Client: The target is a DUF2147 domain-containing protein from Bacteroidota: MKAVSILVLLLATFTLQAQDIFGKWKTIDDNTGKPRSVVEIYEKDGKAYGKILKLFREPGEDPDPICDECTDYRKNQRVIGMTIITDMVRDGDEWEDGEILDPENGKVYDCKLWVEDGKLKVRGYVAFFFRTQTWLPYTGE

The starting nanobody is: QVQLVESGGGLVQPGRSLRLSCAASGYKRPGRAMAWYRQAPGKQRELVASIMRSGETGYADSVKGRFTISRDNGKNTVYLQMNSLKPEDTAVYYCNVYYKDYWGQGTQVTVSS

Folding the sequences together gives this model.
């Protein structure tokens, strides 16, 4: 009977992983409400990264764009397959101290990520303002 | 553990200057986005100035042209140069990571004749 009580305590510690940022997320344009891409968030060497897997193109848009406005190693590279979230560090329930690239304008912002109600919150910062986007779980649709 | 220690406050006459310092420890990477906030008696805490990892700065309208935020990444220290001080600048000043809620004791600035 005593060994059963110890096992129950260990099971309670795994609930923290249910709120994590990892997986595939559908990015949503906050002005139109339309999906723009699928981003996979993964961990490497204790940090989190995000890679574009797929773009949702409107009629007349380039189906395979490059980042011609980028100013770093991503300049003129294909947007599909590009790592746009870099070097995120866990702080409790949030991931912070990393960056997000907007491949349409080549700008890089300080970034914070957290999960709220099964949705990914993505906050980008400029010096006196921030904007938070909500990304939805991607199930292959 | 992250620790933020503000210093450099005091009592000064209107039109004078002060320089606040914020020493940070416990961070593994220097150059994080940092900010100065202030809270006057009976008012909500407000963002005064920020400095991003890129070096981009931002200011509240009430302090533009008078206050300057800067940092020394080698010392892990952020500064707020406050020129042309006015009585309405009287407050407790806090430094923090721009998007975090670590609050210490702050440093009192009092502008009075």
């Amino acid at each position: 009977m005593k060994a059963v009580s110890i096992l129950v305590l260990l099971l309670a510690t795994f609930t923290l992983q249910a709120q994590d940022i990892f997986g595939k997320w559908k990015t949503i344009d906050d002005n139109t409400g339309k999906p723009r891409s699928v981003v996979e968030i993964y961990e490497k060497d204790g940090k989190a990264y995000g890679k574009i897997l797929k773009l949702f193109r409107e009629p007349g848009e380039d189906p395979d764009p490059i980042c011609d406005e980028c100013t770093d190693y991503r300049k003129n590279q294909r947007v599909i397959g590009m790592t746009i979230i870099t070097d995120m560090v866990r702080d409790g329930d949030e991931w912070e101290d990393g960056e997000i690239l907007d491949p349409e304008n080549g700008k890089v912002y300080d970034c914070k990520l957290w999960v709220e109600d099964g949705k990914l919150k993505v906050r980008g910062y400029v010096a006196f303002f921030f904007r938070t986007q909500t990304w939805l779980p991607y199930t292959g649709e | 553990q992250v620790q933020l220690v503000e210093s450099g406050g005091g009592l000064v006459q209107p039109g004078r200057s002060l320089r606040l310092s914020c020493a940070a420890s416990g961070y593994k990477r220097p150059g994080r986005a940092m900010a100065w906030y202030r809270q006057a008696p009976g008012k909500q805490r407000e963002l005064v100035a920020s400095i991003m990892r890129s070096g981009e700065t931002g200011y509240a309208d009430s302090v533009k042209g008078r206050f300057t935020i800067s940092r020394d990444n080698g010392k892990n220290t952020v500064y707020l140069q406050m020129n042309s001080l006015k009585p309405e600048d009287t407050a407790v000043y806090y430094c923090n990571v721009y998007y975090k809620d670590y609050w210490g004791q702050g440093t009192q600035v009092t502008v009075s004749s």

Consultant: Every structure here is modelled, and every binding outcome is predicted from it rather than measured.

Client: Is binding up, down or flat after A33->M/S50->G in the nanobody?

Consultant: Down, by prediction, so the starting design stays the parent. In that design, A33 in CDR1 grazes the target's D110, and S50 in CDR2 hydrogen-bonds to the backbone of target A127. The variant cannot be placed reliably, and this round cannot separate the two mutations.

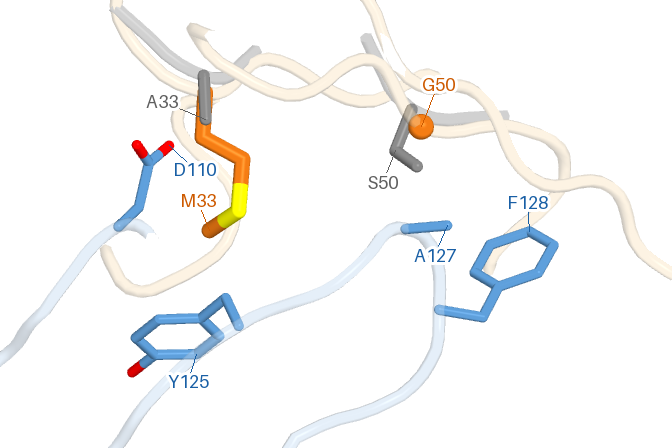
A33->M/S50->G near target D110, Y125, A127 and F128, with old side chains gray, new ones orange and target residues blue. Here and below, any dashes link polar atoms that lie close in one sampled model; the discussion ignores those that don't recur across predictions.

Client: Is the S54->R/Y99->F variant worse at binding than the parent?

Consultant: No, it is predicted to be better, and becomes the parent. In CDR2, S54 has no lasting contact, whereas arginine lies against target V108 and forms a salt bridge with E99, despite the target's positive R74 nearby. In CDR3, Y99->F gives up contact with target E96 and a hydrogen bond to the D97 backbone, and the ring settles against target R123, Y125 and F130. Either the charge pairing or the new ring packing could explain the gain.

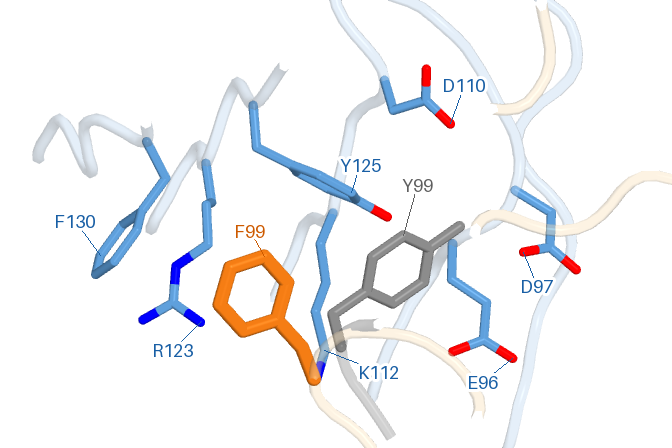
Y99->F among target E96, D97, K112, R123, Y125 and F130.

Client: Is binding diminished in the R54->S/E56->R variant?

Consultant: Yes, greatly diminished in the prediction, with no dependable pose. R54->S removes the arginine that pairs with target E99, while E56->R reverses a CDR2 charge beside the target's hydrophobic V126. Both may contribute.

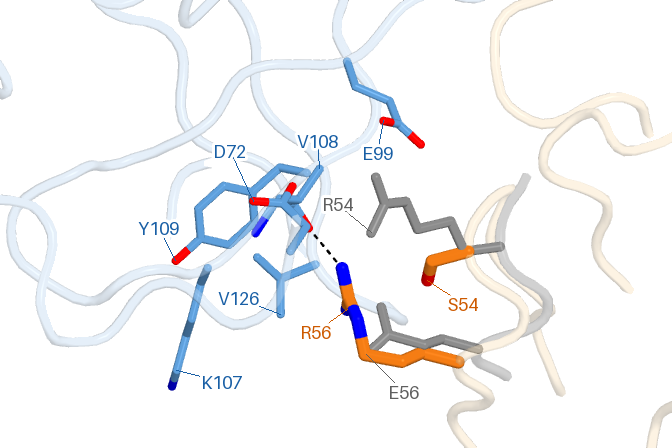
R54->S/E56->R with target D72, E99, V108 and V126.

Client: Does A33->P favour binding or disfavour it?

Consultant: Neither, the prediction suggests, so the parent keeps alanine. A33 only brushes target D110 and Y125, while proline rests more fully on D110. Elsewhere, the binder's R53 gains a salt bridge to target D97 and its R29 loses one to target E96, so the shifts may cancel.

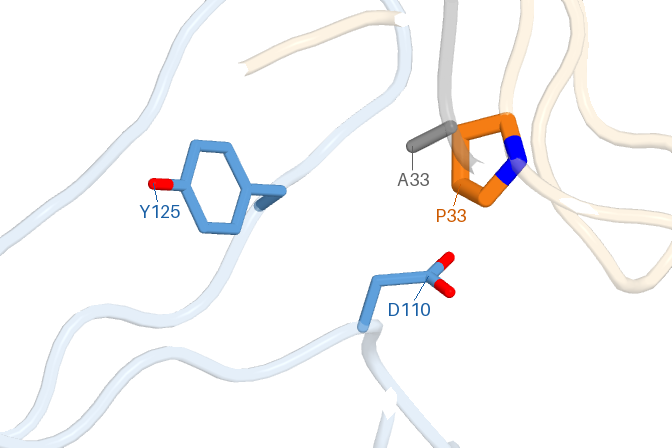
A33->P beside target D110 and Y125.

Client: Up, down or flat after A33->S/R54->Y?

Consultant: Predicted binding is far down, and the variant finds no convincing position. Tyrosine cannot reproduce the salt bridge from binder R54 to target E99, and serine brings a hydroxyl to a site close to target D110 and Y125. The lost charge is a plausible cause, but it is not isolated.

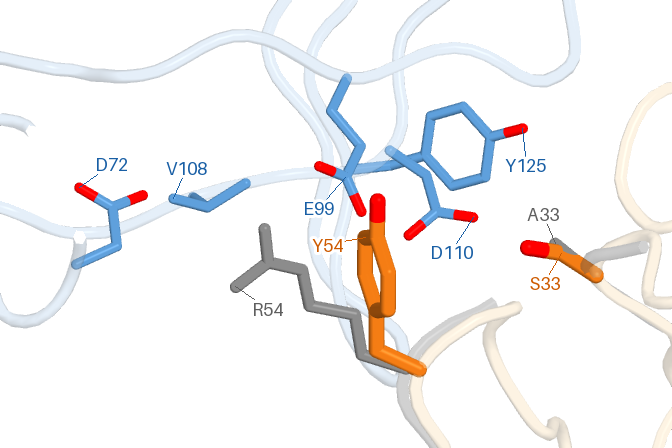
A33->S/R54->Y laid onto the parent's pose, with target D72, E99, V108, D110 and Y125.

Client: Does R29->Y/Y98->W bind worse than the parent?

Consultant: Yes, it is expected to be worse. The parent's R29 in CDR1 pairs with target E96 and D97, while its Y98 in CDR3 leans on target Y125 and hydrogen-bonds to the A127 backbone. Removing the charge or enlarging the ring could hurt, but there is no trustworthy pose to tell which.

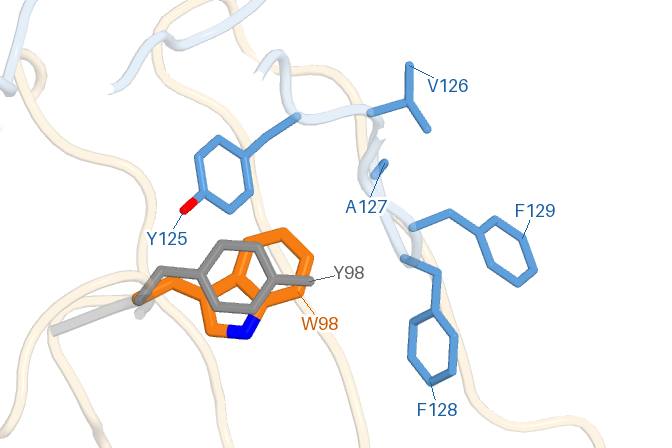
Y98->W with target Y125, V126, A127, F128 and F129.

Client: Is binding diminished with S50->G alone?

Consultant: No, it is predicted to be enhanced, and G50 is carried forward. Serine hydrogen-bonds to the target's A127 backbone and touches F128, whereas glycine makes no stable contact, so local contacts do not explain the gain. Perhaps removing the side chain lets CDR2 resettle: binder M52 now reaches target A127, and binder R53 and R54 gain salt bridges to target E99 and D72, respectively. This casts suspicion on A33->M in the first round, although the parent there is different.

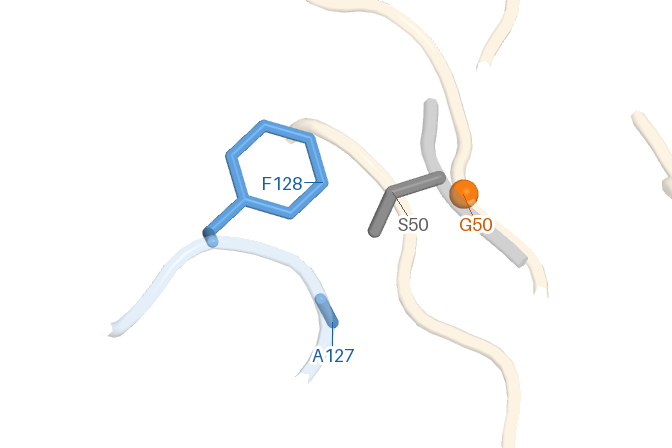
S50->G beside target A127 and F128.

Client: On this parent, does A33->P favour binding or disfavour it?

Consultant: It strongly disfavours it in the model. Alanine's contact with target Y125 gives way to proline's with D110. Binder M52 loses target D110 and V126, and binder R53 trades its salt bridge with target E99 for bridges to D97 and D110. A mutation that is neutral alongside S50 is costly alongside G50, perhaps because the resettled CDR2 cannot accommodate proline's rigid ring.

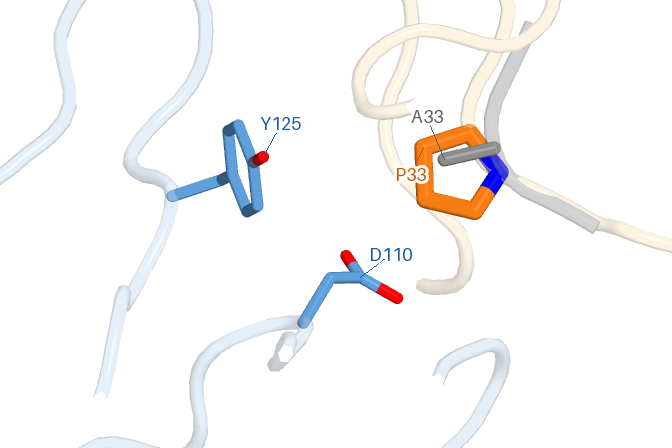
A33->P with target D110 and Y125.

Client: Is binding up, down or flat after F99->H?

Consultant: Sharply down, as computed, with no reliable placement. The parent's F99 sits against target R123, Y125 and F130. Histidine keeps a ring but is smaller and more polar, which probably suits this largely aromatic patch poorly.

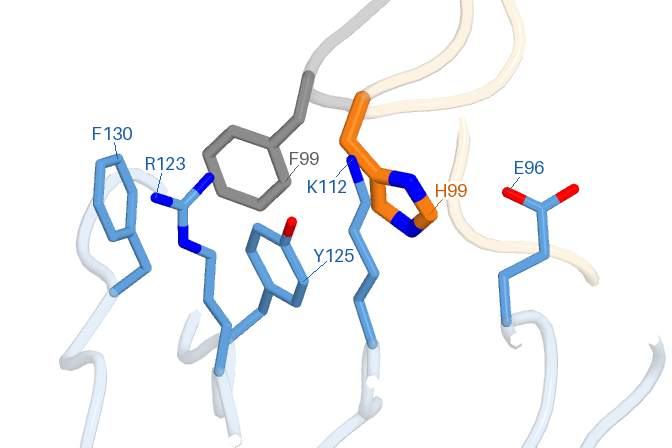
F99->H among target E96, K112, R123, Y125 and F130.

Client: Is R29->K/F99->I a worse binder than the parent?

Consultant: Yes, far worse by prediction, and its pose is uncertain. R29->K preserves the charge of a residue that now touches only target V89. F99->I replaces the flat ring against target Y125 and F130 with a branched chain. The histidine result makes binder position 99 the likelier cause, without clearing the lysine.

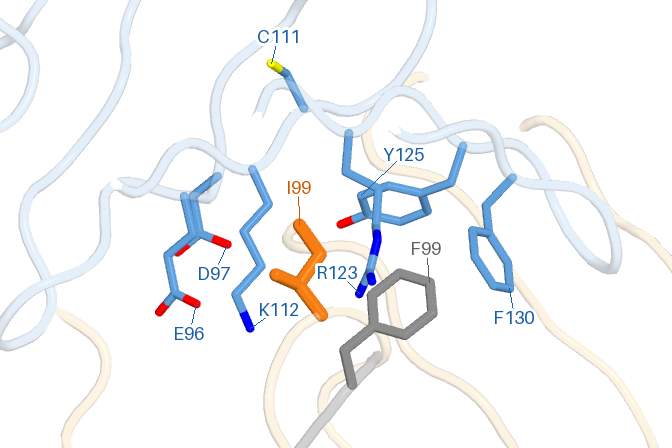
F99->I laid onto the parent's pose, near target K112, R123, Y125 and F130.

Client: Is binding diminished by R29->P/R53->G?

Consultant: Yes, predicted binding is severely diminished, and no credible complex emerges. The parent's R53 in CDR2 forms salt bridges with target D87 and E99 and hydrogen-bonds to the D97 backbone. Glycine leaves that acidic patch without its partner, while proline may distort CDR1 near target V89. Their shares of the loss are unknown.

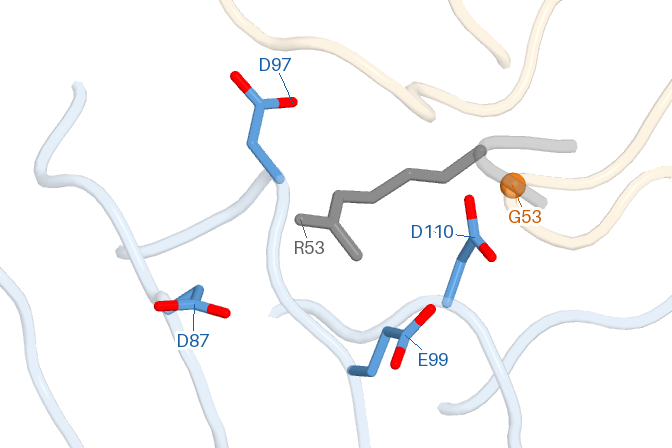
R53->G with target D87, D97, E99 and D110.

Client: Does M52->N favour binding or disfavour it?

Consultant: It heavily disfavours it, the prediction says, leaving no settled pose. M52 in CDR2 spreads across target D110, Y125, V126 and A127. Asparagine is shorter and polar, so it probably cannot cover this mostly nonpolar surface as flexible methionine does.

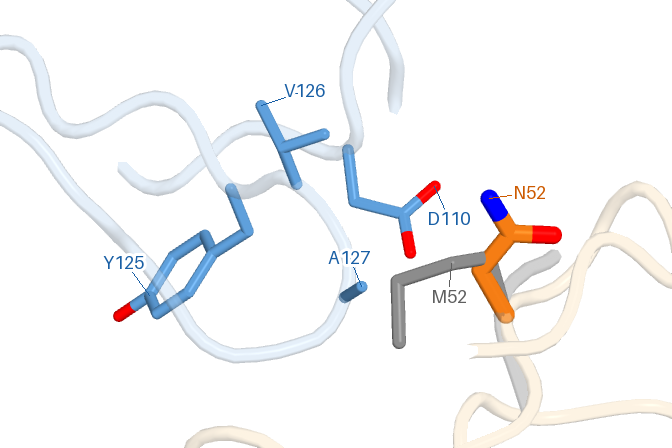
M52->N with target D110, Y125, V126 and A127.

Client: Up, down or flat after E56->I?

Consultant: Up, by prediction, and this variant becomes the parent. Both side chains lie against target V126, but isoleucine offers a hydrophobic partner and removes a negative charge facing a rather acidic site. Either effect may help. Binder R53 also gains close contact with target D97 and D110.

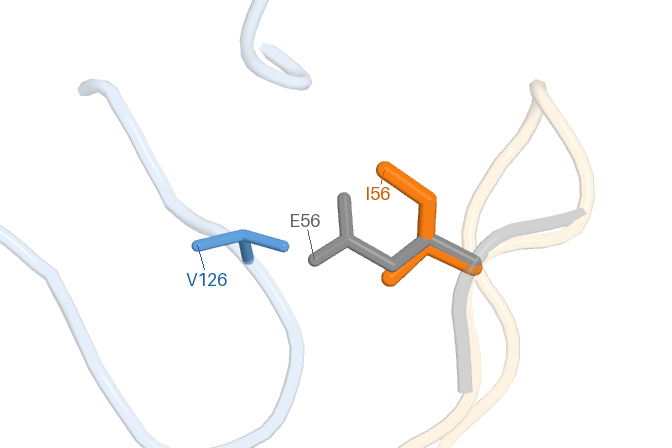
E56->I beside target V126.

Client: Is the R32->Y/F99->L variant worse at binding than the parent?

Consultant: Yes, it is computed to be much worse, and cannot be positioned with confidence. R32->Y removes the CDR1 charge that pairs with target E96 and D97. F99->L removes the ring resting on target R123, Y125 and F130. Either loss might be enough.

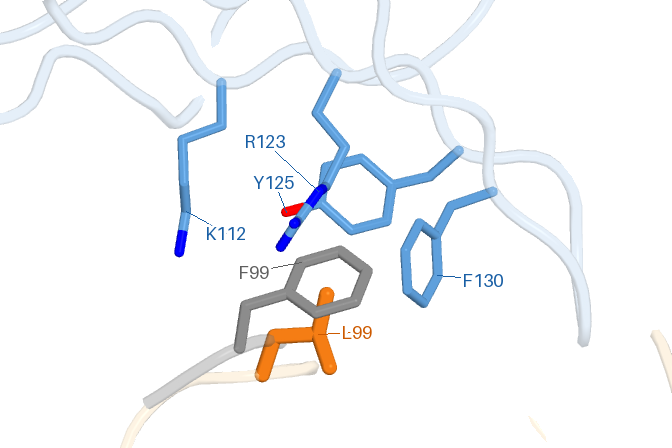
F99->L among target K112, R123, Y125 and F130.

Client: Is binding diminished in the G58->K variant?

Consultant: Yes, drastically so in the prediction. G58 in CDR2 just skims target A127 and F128. A long, charged lysine may crowd that hydrophobic loop, or the binder's backbone may need glycine here. Without a dependable pose, both remain guesses.

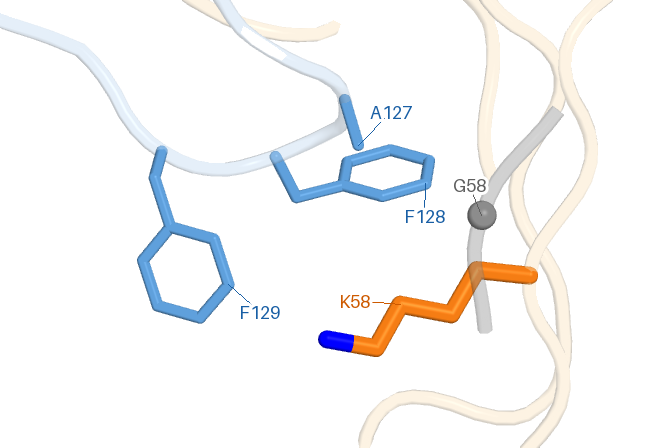
G58->K near target A127, F128 and F129.

Client: Does Y98->L favour binding or disfavour it?

Consultant: It is predicted to disfavour it strongly, with no clear binding position. The parent's Y98 lies against target Y125 and A127 and hydrogen-bonds to the A127 backbone. Leucine has neither ring nor hydroxyl, so hydrophobicity alone seems insufficient.

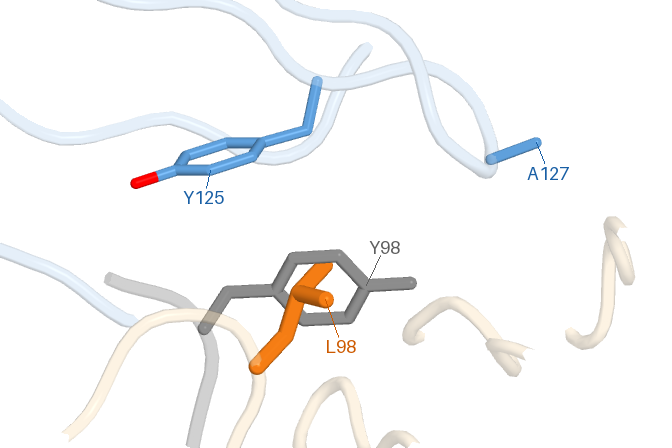
Y98->L beside target Y125 and A127.

Client: Is binding up, down or flat after R53->H?

Consultant: Down, in the model. Histidine touches target E99 and keeps the hydrogen bond from its own backbone to target D110. However, arginine's salt bridge to E99 and its hydrogen bond to the target's D97 backbone are gone. A shorter, mostly neutral side chain appears to serve this acidic patch less well.

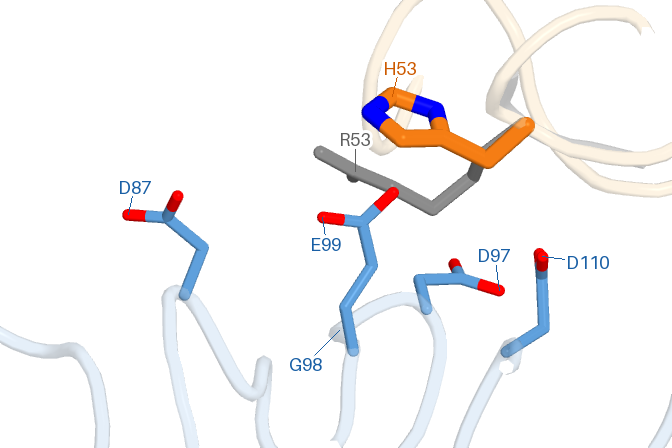
R53->H with target D87, D97, G98, E99 and D110.

Client: Does R54->K bind worse than the parent?

Consultant: Yes, it is predicted to be worse, even with the charge preserved. Arginine pairs with target D72 and E99 and rests on V108, while lysine retains only E99. Binder R29 gains salt bridges to target E96 and D97, apparently without making up the loss. Arginine's reach and broad, flat tip probably matter here.

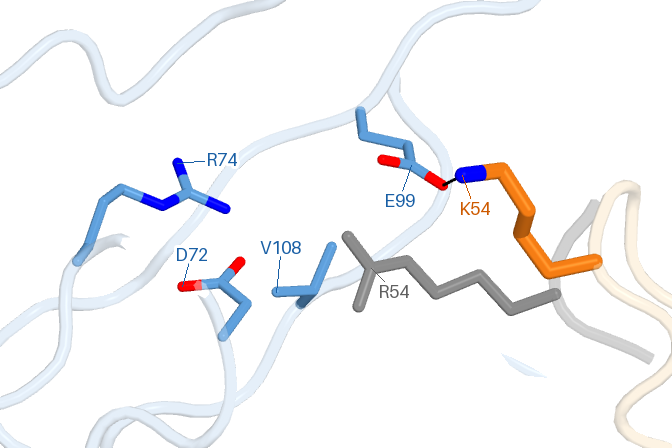
R54->K with target D72, R74, E99 and V108.

Client: Which design comes out best overall?

Consultant: The one carrying S50->G/S54->R/E56->I/Y99->F. Its predicted binding is far better than the starting design's, and its modelled interface is moderately confident.

Its sequence is: QVQLVESGGGLVQPGRSLRLSCAASGYKRPGRAMAWYRQAPGKQRELVAGIMRRGITGYADSVKGRFTISRDNGKNTVYLQMNSLKPEDTAVYYCNVYFKDYWGQGTQVTVSS

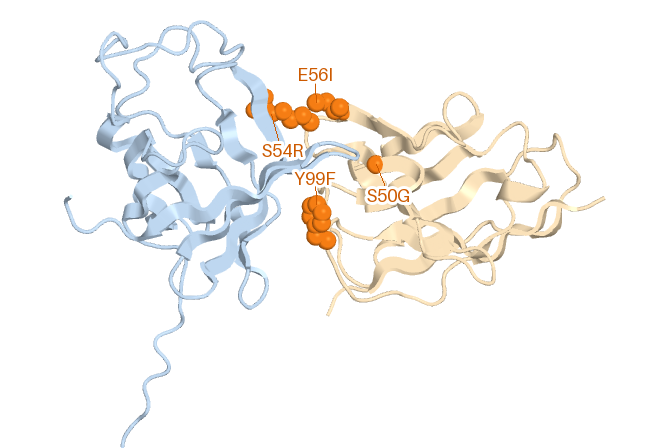
The whole final complex, with the target pale blue, the binder pale orange and side chains that differ from the start as orange spheres.

Client: What does this target want from a binder?

Consultant: The predictions favour positive side chains facing its acidic residues. Binder R53 pairs with target E99, and binder R54 with target D72 and E99. Arginine does better than histidine at 53 and better than lysine at 54. The binder's R32 pairs with target E96 and D97, and its K100 with target D91 and E96, although no round isolates their value.

Along the target's stretch from Y125 to F130, the predictions favour hydrophobic and aromatic partners: methionine at binder position 52, isoleucine at 56, tyrosine at 98 and phenylalanine at 99. The framework's L47 and A60 also meet target F128. Nearby, small residues fare best, with alanine at binder position 33 and glycine at 50 and 58.

They argue against asparagine at 52, lysine at 58, leucine at 98, histidine at 99, and proline at 33 once G50 is present. Aliphatic replacements at 99 also look unfavourable, though they appear only alongside other mutations.